Fitting a nanobody to ChrR

A glutamate sits on a loop of ChrR, a negative regulator of transcription from Pseudomonadota, offering a binder both a negative charge and partners for hydrogen bonds. It was part of the site addressed by the 126-residue nanobody followed here. All structures and binding outcomes below were predicted by computer, and none was measured at the bench.

Target: MTEGKSWDVDLDAALTPNGRDWQPFREGIEVSWIYRAENGGSSAAFLRYAPGATVPRHRHAGYEHILILNGSQIDDNGVHGAGTMMVSPPGTGHAVVSEEGCVVLAVWEKPVEFL

Starting nanobody: QVQLQESGGGLVAAGGSLRLSCAASGNISSFYVMGWYRQAPGKERELVASIVFNDLIIYADSVKGRFTISRDNAKNTVYLAMASLKPEDTAVYYCAARASPSAGGRILYPSGYDYWGQGTQVTVSS

Predicted complex (target, then binder):
């Protein structure tokens, strides 16, 4: 993506309805890539969950960091609201529901594996 | 048209076990979420356990490690295995379900469920 230059990412733009370019990611979830892995490398993106969106059970092949910017998610470990960073080490897994919807910043060391 | 029927309640001594079943019938092939709520005399109906179609399982803190929810999708049936029962588990246990997701759904609260069974009494004697 960028050719060796650092850049800033505006978190408020992710919370503005048309503040970034959003693409379909999965049912009920859109993605706006910050940078995207090649050959199983790291990625970072904003994800926007519509109310009621879910993610099927999956495993984390590497570390996953999820910062909830607004809204909330429910997973096997409880309810996670805005201002929470969820850190998932390799080998962990969960299923997710976002009843009210949410916007999150996600950073993946490696792509997740769906079960 | 959709009906939920609980079974398996009864009287049991403290430390004992029970297994509740809830069978769904009617013109419906699957549910977004199925679960168990309970209501003791003079108390509000509270979540015991729920299982969402994506295999997310939620337990109330008071039952974690003692109760296990499971389901049989082919039969549209949800089960609650209850072990190490205590007198404070005494309540009417209700099966509940929601057919589809909706905006602002509240699976942690009774208002998030569209279908309810008639309830089955569980009494744990001390």
């Amino acid at each position: 993506m960028t050719e060796g230059k650092s850049w800033d990412v505006d978190l408020d733009a992710a919370l503005t309805p048309n503040g970034r370019d959003w693409q379909p990611f999965r049912e009920g979830i859109e993605v706006s890539w910050i940078y995207r892995a090649e050959n199983g490398g790291s990625s970072a993106a904003f994800l926007r969950y519509a109310p009621g969106a879910t993610v099927p059970r999956h495993r984390h092949a590497g570390y996953e960091h999820i910062l909830i910017l607004n809204g909330s998610q429910i997973d096997d470990n409880g309810v996670h609201g805005a201002g929470t960073m969820m850190v998932s080490p390799p080998g962990t897994g969960h299923a997710v529901v976002s009843e009210e919807g949410c916007v999150v910043l996600a950073v993946w060391e490696k792509p997740v594996e769906f079960l | 048209q959709v009906q939920l029927q609980e079974s398996g309640g009864g009287l049991v001594a403290a430390g004992g076990s029970l297994r509740l079943s809830c069978a769904a019938s009617g013109n419906i092939s699957s549910f977004y979420v199925m679960g168990w709520y309970r209501q003791a005399p003079g108390k509000e109906r509270e979540l015991v356990a729920s299982i969402v179609f994506n295999d997310l399982i939620i337990y109330a803190d008071s039952v974690k490690g003692r109760f296990t929810i499971s389901r049989d999708n082919a039969k549209n049936t949800v089960y609650l295995a209850m072990a190490s029962l205590k007198p404070e588990d005494t309540a009417v246990y209700y099966c509940a379900a929601r057919a589809s997701p909706s905006a602002g759904g509240r699976i942690l609260y009774p208002s998030g469920y569209d279908y309810w069974g008639q309830g089955t009494q569980v009494t744990v004697s001390s």

Numbering runs sequentially along each chain, without an antibody scheme. At the start, the binder's CDR1 touched target T54, CDR2 lay across a patch including target I74 and V97, and CDR3 met the glutamate, E99. Each variant was compared with the baseline, the best design up to that point.

V52I+R106P+I107L changed a binder valine resting on target V97 and two residues whose backbones hydrogen-bonded to target E99, the isoleucine also touching target I74. The verdict was reduced predicted binding, and the starting design stayed. The variant could not be placed reliably, so no contact explained the loss.

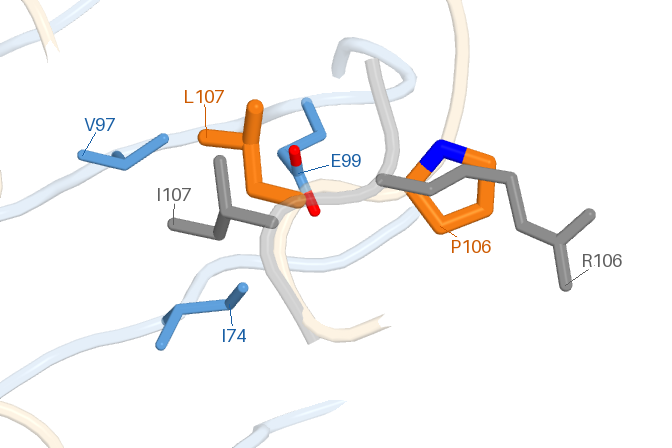
I107L and R106P laid onto the earlier pose near target I74, V97 and E99, with old side chains gray, new ones orange and target residues blue. In every panel, a dashed line is a polar contact in that particular model; a bond that most other predictions lack is treated as absent in the text.

Y32H+G105V+R106P replaced the tyrosine against target T54, a glycine grazing target E99 and the arginine bonded to it. With these substitutions, predicted binding appeared enhanced, making this the baseline. The nanobody shifted: its H32 hydrogen-bonded to target T54, its V105 paired backbones with target P51, and its P106 nestled against target P51 and E99. Binder F53 gained target V55 and P56, binder D55 formed a salt bridge with target R57, and some CDR2 hydrogen bonds disappeared. The new seating probably helped, though no single substitution could be credited.

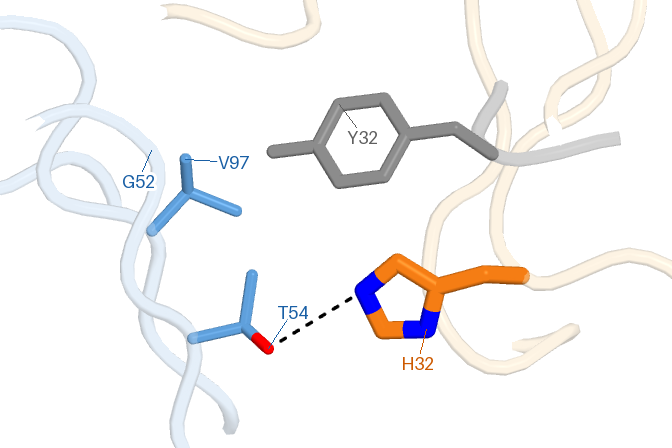
Y32H beside target G52, T54 and V97.

S29D+N54D put aspartates at two binder positions without lasting target contact. Binding-wise, the variant was predicted to be improved, and both were kept. Neither aspartate made a steady contact, leaving the gain unexplained.

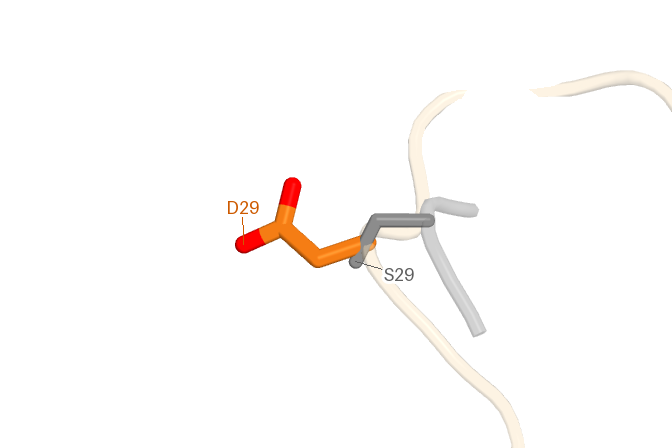
S29D, with no target residue near enough to draw.

P106R restored arginine where the binder's proline touched target P51 and E99. The variant showed poorer predicted binding and was dropped. Arginine reached target E99 and E100 but left P51, suggesting that proline's compact, rigid ring was worth more than a positive charge near those glutamates.

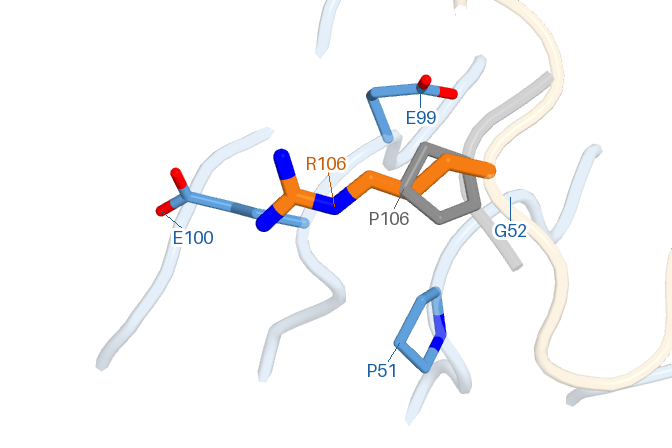
P106R among target P51, G52, E99 and E100.

S102T+L108F altered a serine skimming target E27 and a leucine that lay against target E99 and bonded to it through the backbone. The computed verdict was reduced binding, so neither stayed. Threonine touched target E27 and G28, while phenylalanine kept the leucine's contacts. Those contacts gave no clear cause for the decline.

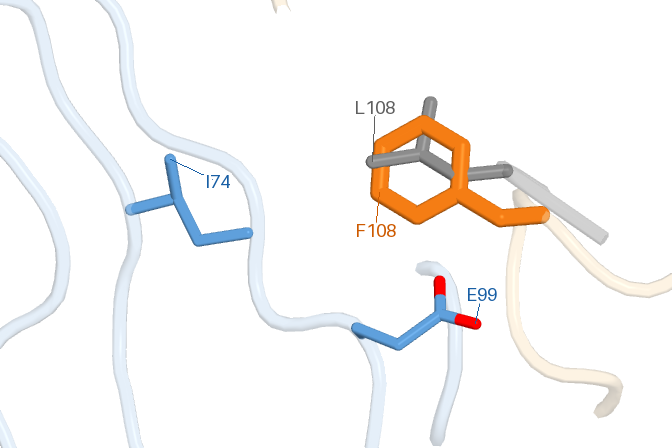
L108F near target I74 and E99.

H32N replaced the histidine that both pressed on and hydrogen-bonded to target T54. In its presence, modelled binding appeared greatly diminished, and histidine remained. Asparagine kept the hydrogen bond but lost the packing, while several contacts changed elsewhere. The ring's flat surface probably supplied something a small amide could not.

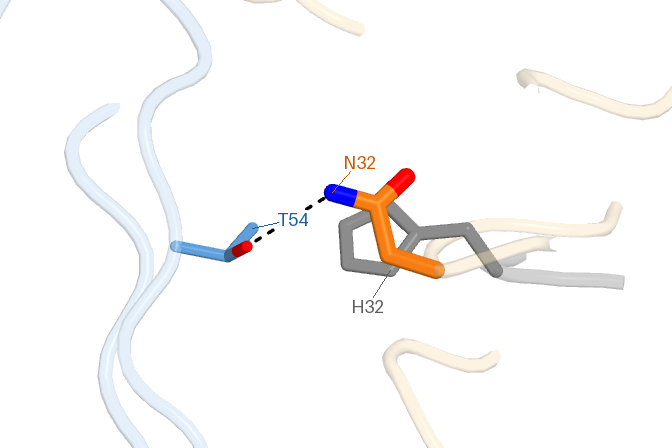
H32N beside target T54.

D55Y removed the aspartate that held target R57 through a salt bridge, packing and a backbone hydrogen bond. Predicted binding was severely impaired, and the substitution was discarded. No dependable pose emerged, but trading a complementary charge for a bulky neutral ring was a plausible cause.

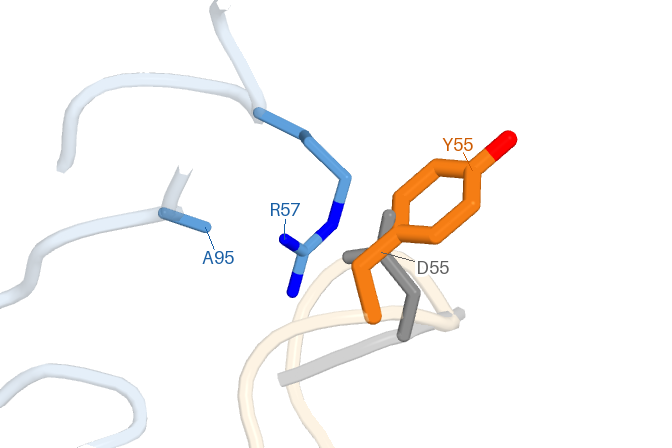
D55Y near target R57 and A95.

Y109R exchanged a CDR3 tyrosine that only brushed target E99. The variant showed better predicted binding and became the baseline. The arginine's backbone hydrogen-bonded to target E99. Its charge may also have suited this acidic stretch, although no salt bridge appeared.

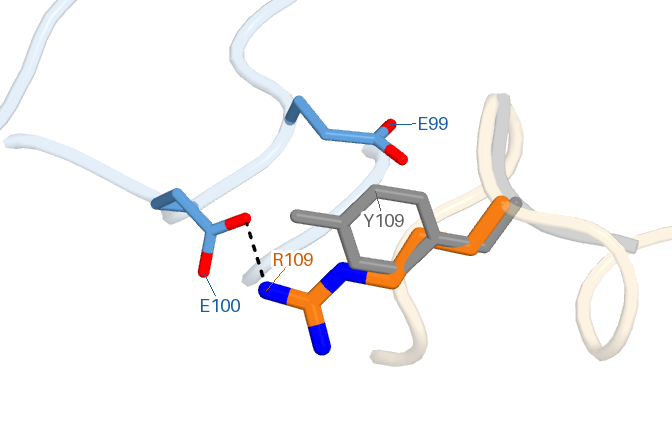
Y109R beside target E99 and E100.

H32F+P106R+I107Y changed the histidine on target T54, the proline on target P51 and E99, and an isoleucine touching target G52 and V97 while bonding to E99. The verdict was sharply reduced predicted binding, and the baseline held. The placement was uncertain, though phenylalanine cannot make histidine's side-chain hydrogen bond, and P106R had already hurt alone.

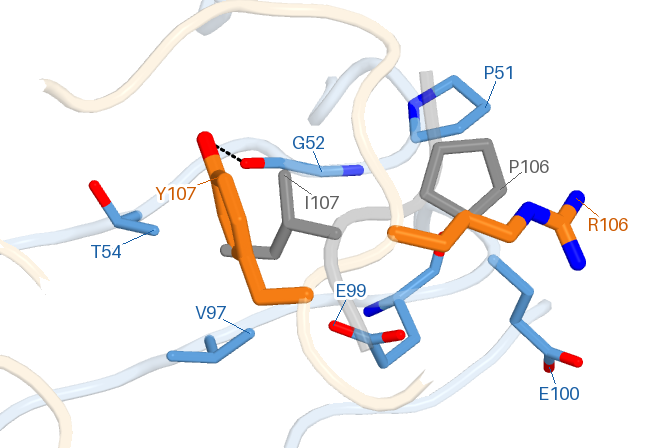
I107Y and P106R near target P51, T54, V97 and E99.

I58L+P106R swapped the isoleucine on target I74 for its isomer and again replaced the proline on target P51 and E99. With this pair, computed binding appeared diminished, and neither was kept. Leucine preserved its contact, whereas arginine again lost target P51, making it the likelier culprit.

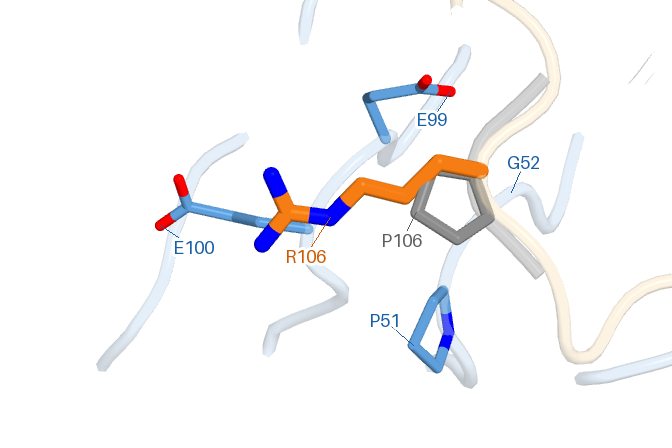
P106R with target P51, G52, E99 and E100.

F53W+L56F+G104P+V105L enlarged two CDR2 residues, the phenylalanine on target T54, V55 and P56 and the leucine on target D75, D76, A95 and V96. It also changed a glycine skirting target A50 and P51 and the valine bonded to that proline. Binding-wise, the variant was predicted to be badly impaired and was set aside. Without a trustworthy pose, crowding and a distorted CDR3 remained guesses.

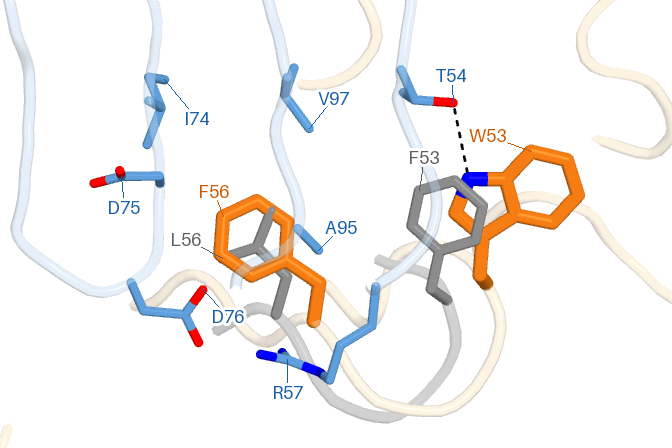
L56F and F53W near target T54, D75, D76 and A95.

H32V+L56H+L108R+R109K altered the histidine on target T54, that same CDR2 leucine, and two residues with backbone bonds to target E99. The variant showed much poorer predicted binding and was rejected. No arrangement was convincing. Losing the ring at binder position 32 or adding polarity at 56 might have contributed.

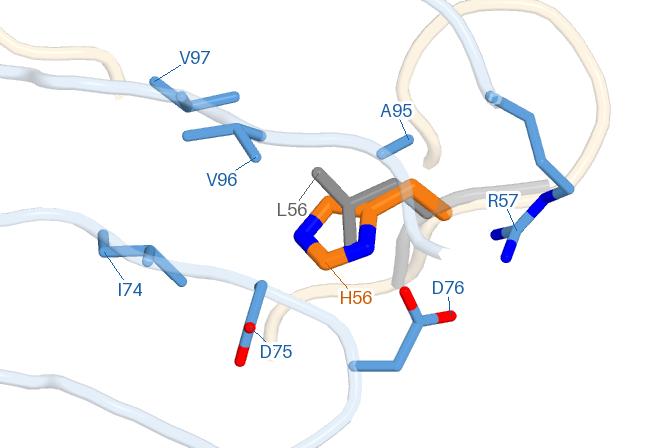
L56H laid onto the earlier pose near target D75, D76, A95 and V96.

V52S+F53Y+D55V+P106W changed the valine on target V97, the phenylalanine on target T54 through P56, the aspartate paired with target R57 and the proline on target P51 and E99. The modelled verdict was greatly reduced binding, leaving the baseline in place. New contacts could not be assigned, but valine could not have preserved the salt bridge.

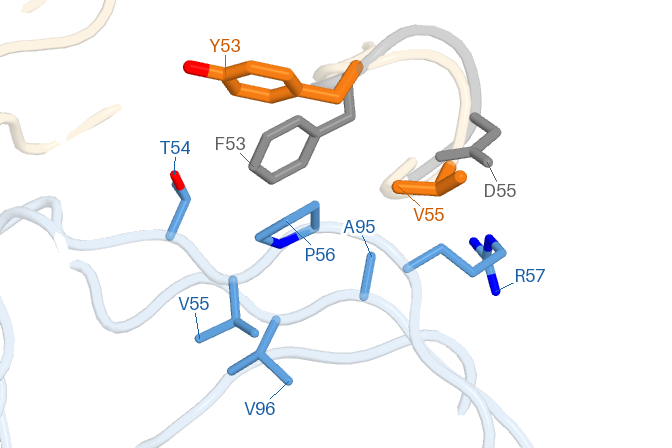
F53Y and D55V laid onto the earlier pose near target T54, V55, P56 and R57.

P101E replaced a CDR3 proline in only glancing contact with target E27. In its presence, predicted binding appeared much diminished, so proline stayed. Glutamate hardly touched the target either, but binder H32 lost its packing on target T54 and binder R109 its bond to target E99. Proline may have shaped the loop, or the new charge may have been repelled by target E27.

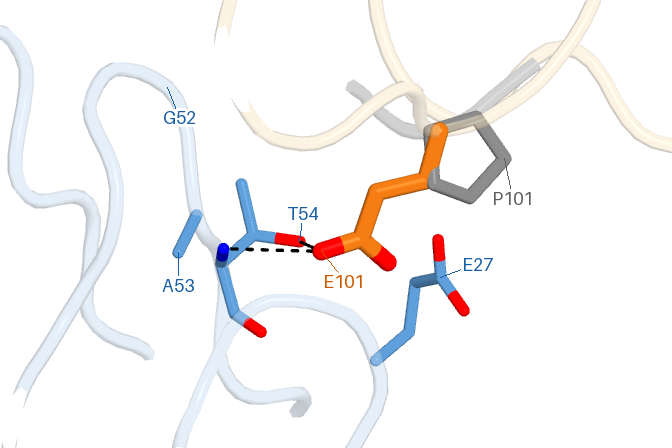
P101E near target E27, G52, A53 and T54.

V33A+V52I+I57T+I107L changed binder positions 33 and 57, which lacked steady contacts, plus the valine on target V97 and the isoleucine on target G52 and V97. Predicted binding was improved, and all four entered the baseline. Binder I52 stayed on target V97, while binder L107 lost its packing but kept a backbone bond to target E99. Binder L56 gained target V97, and binder A103 gained target A53, hinting at a subtle resettling. V52I and I107L had earlier been part of a losing variant, so context seemed to matter.

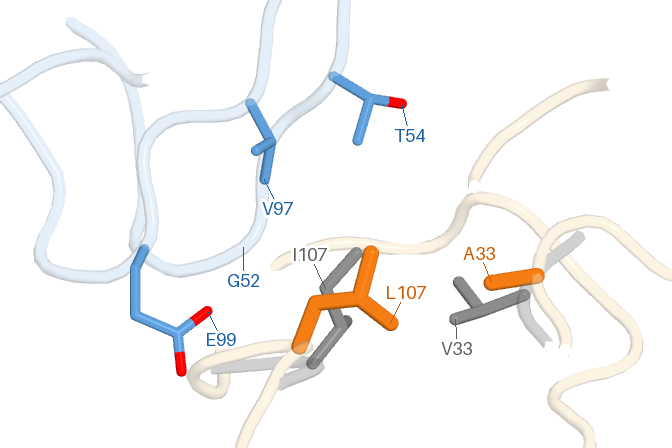
I107L and V33A with target G52, T54, V97 and E99.

P106R+L107F replaced the proline on target P51 and E99 and the leucine whose backbone bonded to that glutamate. The variant showed far poorer predicted binding and was dropped. Phenylalanine kept the bond and reached target G52, T54 and V97, while arginine again gave up target P51. The extra packing evidently did not compensate, and the ring may have added strain.

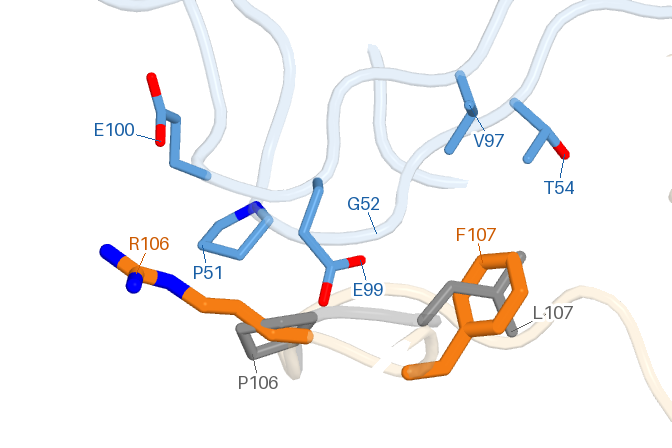
L107F and P106R among target P51, G52, T54, V97 and E99.

The best design overall carried S29D+Y32H+V33A+V52I+N54D+I57T+G105V+R106P+I107L+Y109R. It was predicted to bind far better than the start, with a confidently modelled interface.

Final nanobody: QVQLQESGGGLVAAGGSLRLSCAASGNIDSFHAMGWYRQAPGKERELVASIIFDDLTIYADSVKGRFTISRDNAKNTVYLAMASLKPEDTAVYYCAARASPSAGVPLLRPSGYDYWGQGTQVTVSS

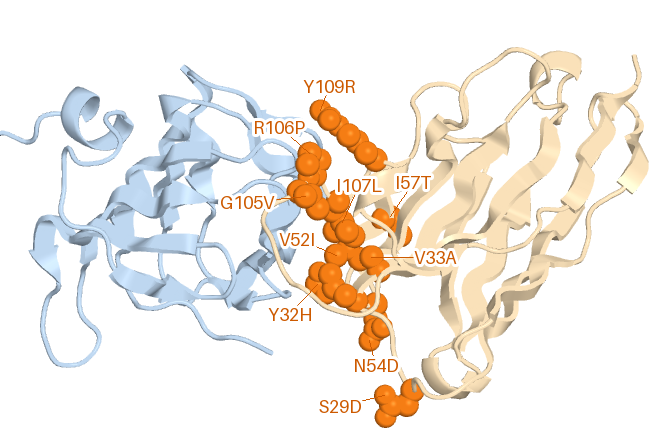
The whole final complex, with the target pale blue, the binder pale orange and side chains that differ from the start as orange spheres.

Against ChrR, the predictions favored a histidine at binder position 32, able both to pack and to hydrogen-bond at target T54, and an aspartate at binder 55 facing target R57. Around them, the binder's hydrophobic I52, F53, L56 and I58 covered the surface spanning target T54 to P56, I74 to D76 and A95 to V97.

In CDR3, the predictions favored backbone hydrogen bonds, from binder 104 and 105 to target P51 and from binder 107 through 109 to target E99, along with prolines at binder 101 and 106 and arginine at 109. They argued against giving up the histidine ring, the salt bridge or either proline. Variants that introduced phenylalanine, tyrosine or tryptophan at the interface all fared worse, although most carried other substitutions too.